Side-chain swaps in a minibinder against UPF0102 protein HNR48_003027

The target is UPF0102 protein HNR48_003027 from Pseudoteredinibacter.

Target sequence: MRRQKNTQEQGAEQERLAAGYLRQQGLQLQERNYLCPHGEIDLIMQSESEWVFVEVRSRRLSQFSTALESIGPQKQQRLLRSAEHFLASRQISDAPCRFDVVAISLLPDGRSDIEWLPNAFGA

Starting binder: MRLEVRGVIIQIIYDPERDEYTAYIPRDLRSRGRERPPRGLAVSFPASQLPAALAELRAEVRARLAR

Modelled complex:
């Protein structure tokens, strides 16, 4: 492994870190890497009152860039349609939901910086 | 599992597939609970290093709180 891990392994590891962080914040993990015809959702979580659809972003030097700058409108729309597909597949018709972003940066000391942006974008 | 040091809570989660622990440390120890969600740091270490890692985390939190 040239840097430590290939890009696919880094992405999976960051999704695990994000899921663990969100679990300690009180969310429950329901699904990882949900795939449907409209796209993919990195993490599907639940709070006490909402379904929470999470996009996990890897950012180097991203402390001065917001996680929102990296999610364009086409990606947001695909996430929205994928979330609708997930809810329909579970026959869920009236549950509140939201979209969160988790940005993870690998620091020089080997630790990961985690920034959680609840309600990062809406429908 | 939780590690508590002078009121600071560090959550530590075991990953059986990797045989590792990940500790989630508040980035700013002074603003904990002021605004949600807190910004965090994550560090992973092999399960065999848990006793040493706990000692290091306690020392780090105490040093940072001493200013």

All structures and shifts in binding described here come from computation, not from experiment.

The first variant, Y24I/L57A, is expected to be a weaker binder than the starting template. On the binder's third strand, Y24 hydrogen-bonds to the backbone of target L17 and lies against target G20, Y21, Q24 and I114. Isoleucine keeps only Y21 and I114, while the helix swap L57A removes a faint contact with target R111. Either loss could matter.

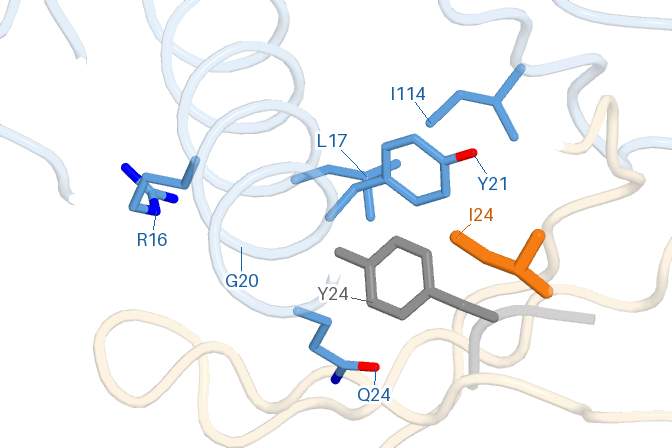
Y24I near target L17, Y21, Q24 and I114, with the old side chain gray, the new one orange and target residues blue. Only one of the repeated predictions is pictured each time, with dashes for its possible hydrogen bonds; only those that persist from model to model count as bonds in the text.

T22S/R39N is expected to be a much weaker binder. Binder T22 only grazes target L17, but R39, on the fourth strand, forms a salt bridge with target D113 and rests on E115. Removing a positive charge beside these acids may be costly, though the variant cannot be placed reliably on the target.

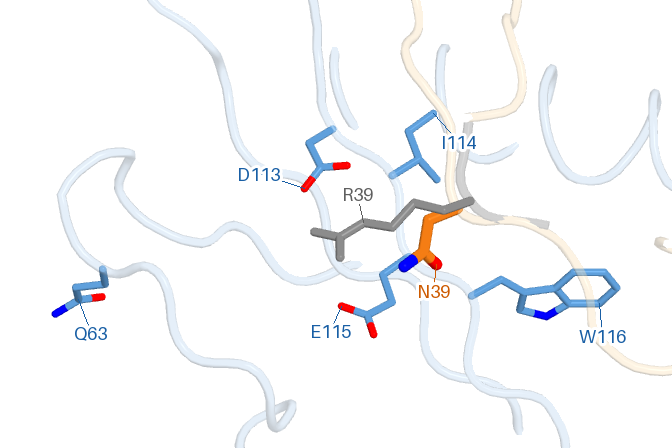
R39N with target D113, I114, E115 and W116.

With Y24I/P38Y, the design is expected to be a stronger binder, and it becomes the template. Binder I24 again makes fewer contacts than tyrosine. On the fourth strand, P38 hardly reaches target Y21, whereas Y38 packs against target Y21 and W116 and pairs its backbone with W116. Proline has no backbone NH to donate, so the swap plausibly extends strand pairing as well as adding aromatic surface.

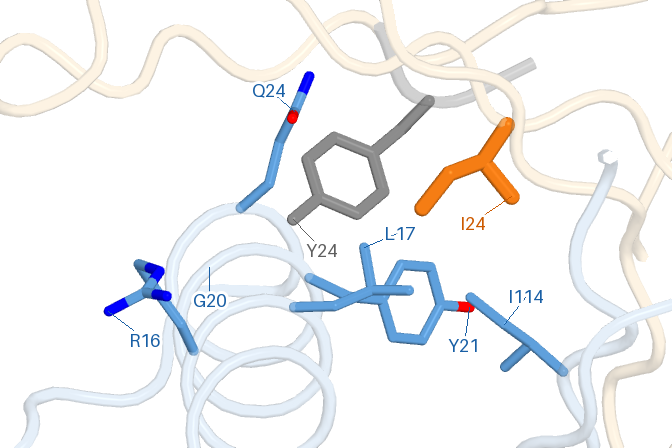
Y24I among target G20, Y21, Q24 and I114.

R18M/L41I is expected to bind about as well as the template, which stays. Methionine removes a binder loop charge close to target K5 and R16 but makes little contact itself. On the fourth strand, I41 leans on target R111, where leucine only skims L107, S112 and D113. The effects may be small or may cancel.

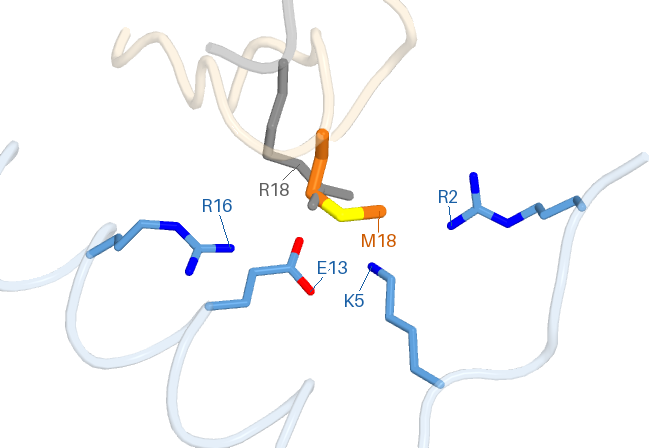
R18M beside target K5, E13 and R16.

A much weaker binder is expected from R18E/P37D. Binder E18 ends the like-charge pairing and lies against target R16, without a salt bridge. In the loop before the fourth strand, D37 trades proline's packing on target E115 and L117 for a backbone hydrogen bond to target Y21. Binder I13 and I24 also lose contacts, so poorer packing may outweigh any electrostatic relief.

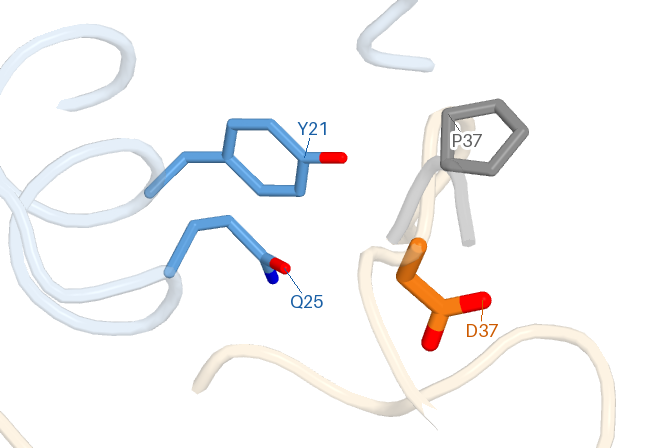
P37D near target Y21 and Q25, with the old binder laid onto the new pose.

R2L/E60R is also expected to be a much weaker binder. Binder position 2 brushes target Q24 with either side chain. In the helix, E60 loses its salt bridge to target R111, and arginine finds no lasting partner. Reversing that charge is a likely cause, although R2L may contribute.

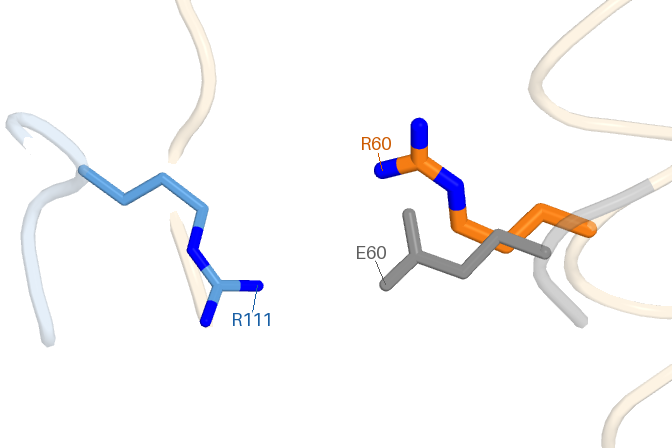
E60R and target R111.

For R39E/L41F, the expectation is a much weaker binder. In this template, binder R39 forms a salt bridge with target E115, and L41 is barely engaged. Glutamate would put one acid against another, which could destabilize the paired strands, but no dependable model of the complex shows the new contacts.

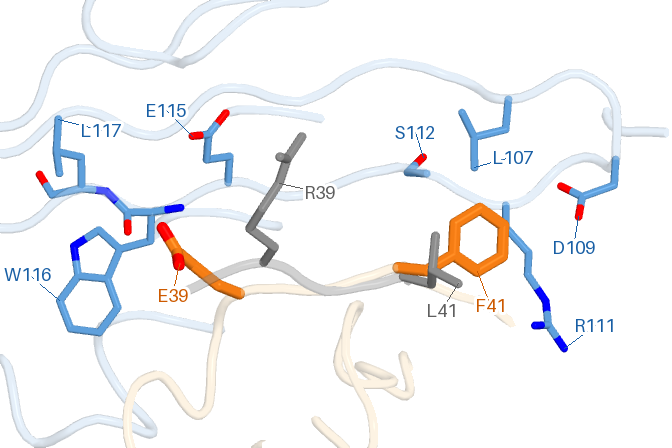
R39E/L41F laid onto the template's pose, with target L107, R111, S112 and E115.

R36Q/E60G is expected to bind far more weakly. Binder loop position 36 stays at the fringe of target P118, while G60 gives up the salt bridge to target R111. This again suggests that the acid matters, though glycine may also loosen the binder's helix.

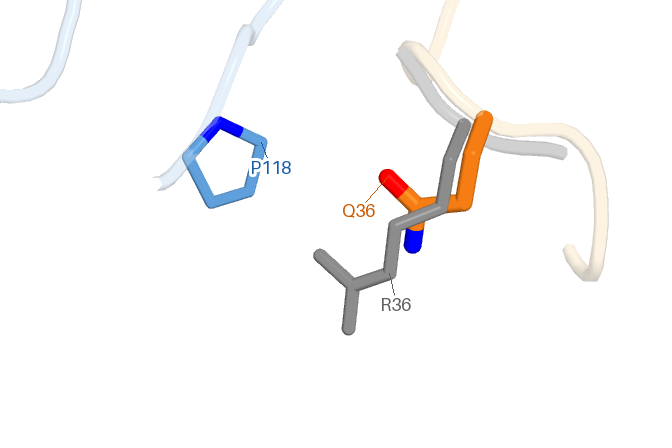
R36Q next to target P118.

The variant D15R/A42L is expected to be a much weaker binder. On the second strand, D15 loses its salt bridge to target R16, and arginine settles against target L17 instead. Binder L42 keeps the backbone bond to target S112 and spreads its packing from I114 to S112 and D113. The lost charge pair, or crowding by leucine, may outweigh that added contact.

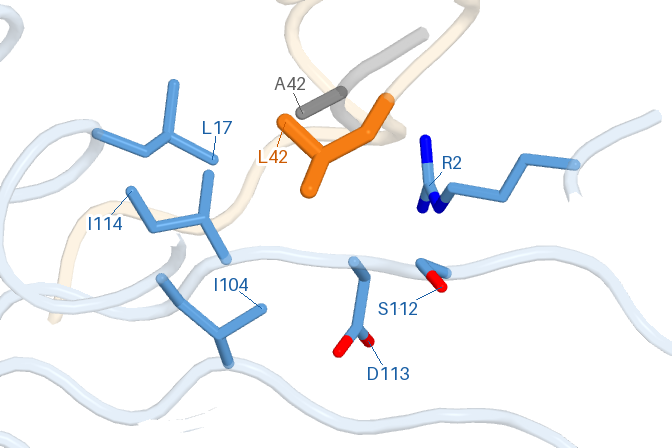
A42L with target L17, S112, D113 and I114.

M1Y/R2L gives what is expected to be a much weaker binder. Both first-strand positions lose a marginal contact with target Q24, and binder Y38 shifts from target Y21 to P118. These small changes do not explain so large a drop. Because R2L also accompanied E60R, that earlier result cannot be assigned to the salt bridge alone.

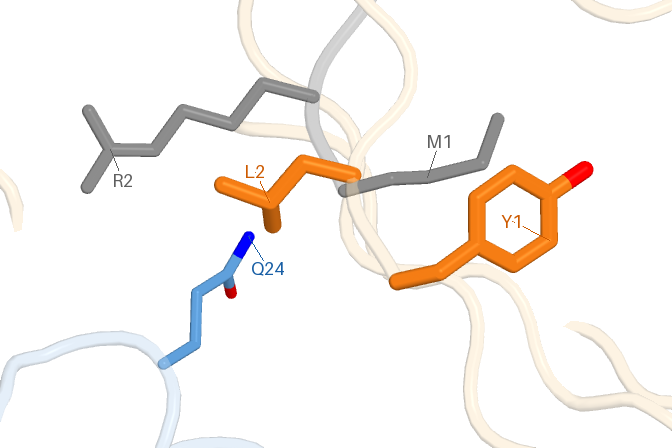
M1Y/R2L and target Q24.

G40V/D43 region swaps G40V/V43D are expected to make a stronger binder, and this variant becomes the template. Binder V40 retains glycine's backbone bond to target I114 and adds hydrophobic packing against Y21 and I114; its branched side chain also suits a strand. Farther along, D43 keeps valine's contact with target R111 and adds a salt bridge. Both swaps could help, even as binder I13 and I24 give up some packing.

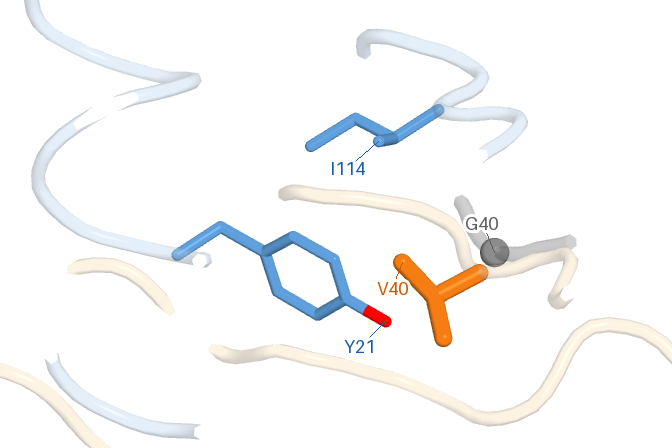
G40V with target Y21 and I114.

R36L/D43E is expected to be a weaker binder than this new template. Binder R36 now touches target P118 and hydrogen-bonds to its backbone, whereas leucine merely grazes target Q25. The longer E43 still pairs with target R111, but binder R64 comes close to that same positive charge, and binder P37 leaves target E115 and L117. These surrounding shifts may account for the decline.

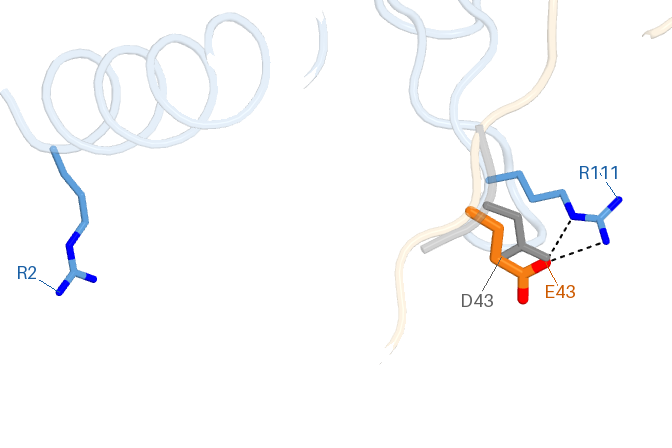
D43E near target R2 and R111.

Little change in binding is expected from I13V/R36P, so the template stands. Either side chain at binder position 13 rests on target Q24. Binder P36 exchanges arginine's contacts with target P118 for packing on W116. P37 loses the same contacts as in the previous variant, suggesting that the loop can shift without penalty when other contacts compensate.

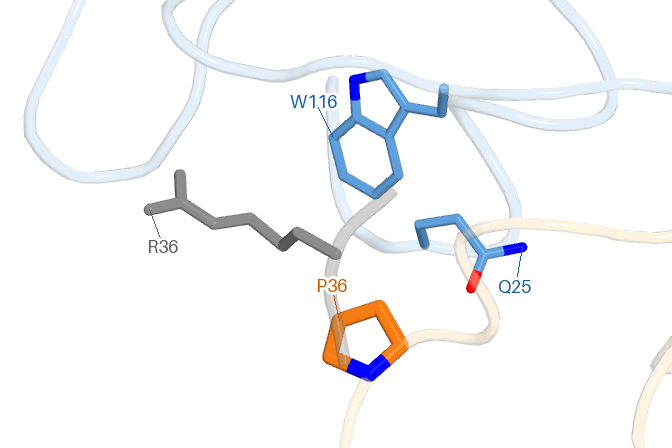
R36P near target Q25 and W116, with the old binder laid onto the new pose.

R39L/L41F is likewise expected to be a comparable binder and is not carried forward. Binder L39 still lies on target E115 and removes a charge that now sits near target R59. F41 keeps the contact with target D113 and reaches L107. Tolerance of phenylalanine here points toward glutamate as the problem in R39E/L41F, although the templates differ.

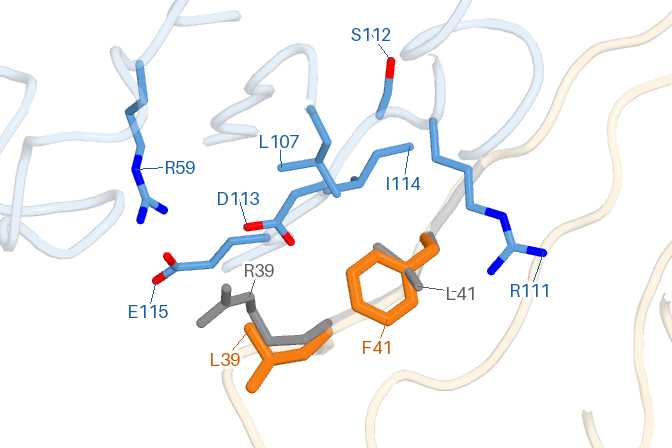
R39L/L41F with target R59, L107, D113 and E115.

A weaker binder is expected with Q49D/E60Q. Binder loop position 49 has no stable target contact before or after. Q60 resembles glutamate in shape but lacks its charge, and scarcely meets target R111. Binder D43 loses its bridge to R111 too, hinting that the acids hold this arginine in place together.

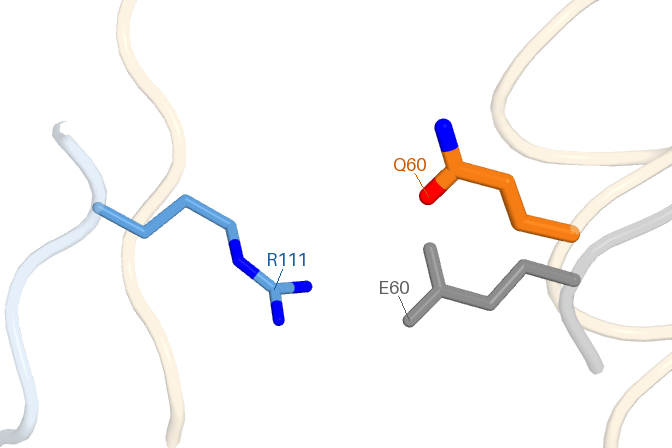
E60Q beside target R111.

R39K/L41T is expected to be a stronger binder and takes over as the template. Binder K39 stays against target E115 without arginine's close approach to target R59. T41 replaces leucine's packing on target D113 with a hydrogen bond and also touches R111, so a small polar residue seems suited to this charged patch. Binder R27 gains contact with target D113 and a hydrogen bond to the I114 backbone.

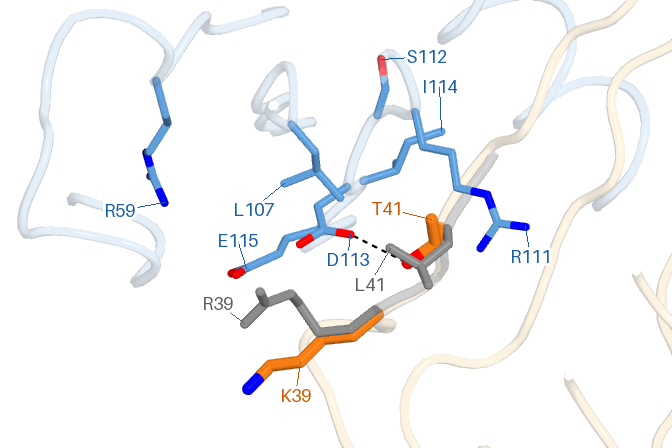
R39K/L41T with target R59, R111, D113 and E115.

With Y38W/T41K, a much weaker binder is expected. In the template, binder Y38 fits against target W116 and P118, and T41 bonds to target D113. Tryptophan may be too bulky, and lysine would bring positive charge near target R111. Both ideas are tentative because the variant has no trustworthy bound structure.

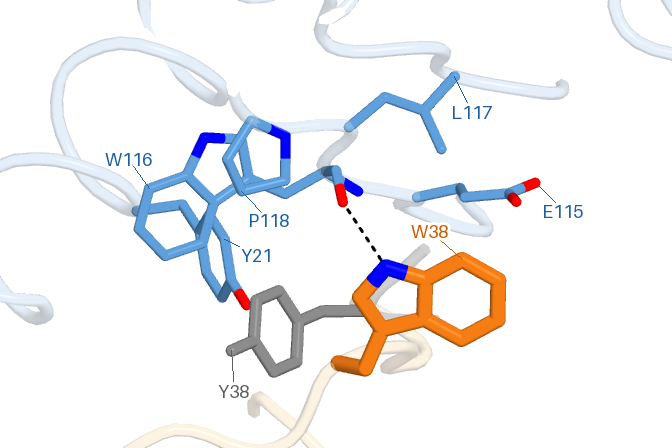
Y38W among target Y21, W116 and P118.

V40P/D43V is expected to be a far weaker binder, and its position on the target is unresolved. Proline probably disrupts the backbone pairing of binder V40 with target I114. Valine cannot make the salt bridges that binder D43 now forms with target R2 and R111. Earlier templates dock with V43, which makes proline the likelier cause.

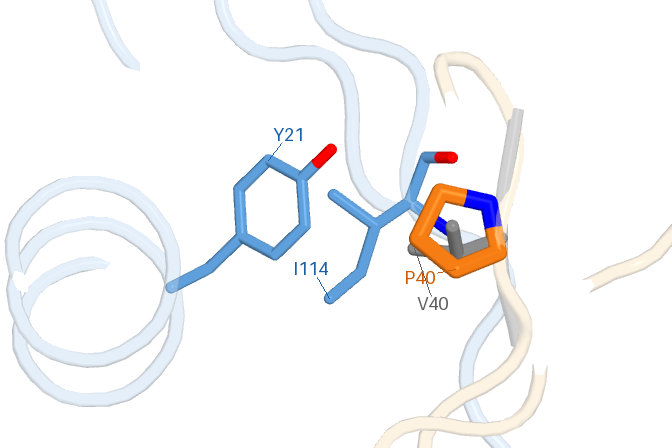
V40P beside target Y21 and I114.

The best design overall carries Y24I/P38Y/R39K/G40V/L41T/V43D and is expected to be a much stronger binder than the start, with a confidently modelled interface.

Final binder: MRLEVRGVIIQIIYDPERDEYTAIIPRDLRSRGRERPYKVTADSFPASQLPAALAELRAEVRARLAR

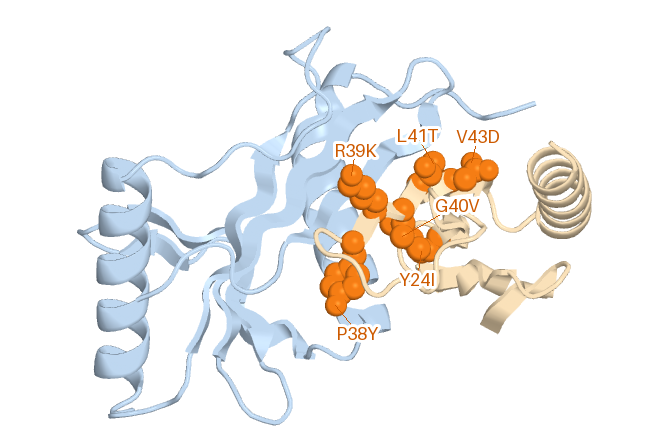
The whole final complex, with the target pale blue, the binder pale orange and side chains that differ from the start as orange spheres.

The predictions favor a binder whose fourth strand pairs with the target's strand, joining the backbones of binder positions 38, 40 and 42 to target W116, I114 and S112. The preferred side chains there are tyrosine at 38 against target W116 and P118, valine at 40 against Y21 and I114, and a small alanine at 42 against L17 and I114. The alternating positions meet charged target residues, with lysine at 39 beside E115, threonine at 41 bonding to D113, and aspartate at 43 joining binder E60 at R111.

The predictions disfavor proline within the paired stretch, acids at binder positions 37 and 39, loss of the acid at 60, and charge reversal at 15. Extra bulk at 38 or 42, lysine at 41 and changes at the binder's N-terminus also call for caution. Since the swaps all come in pairs, each preference for a single position remains an inference.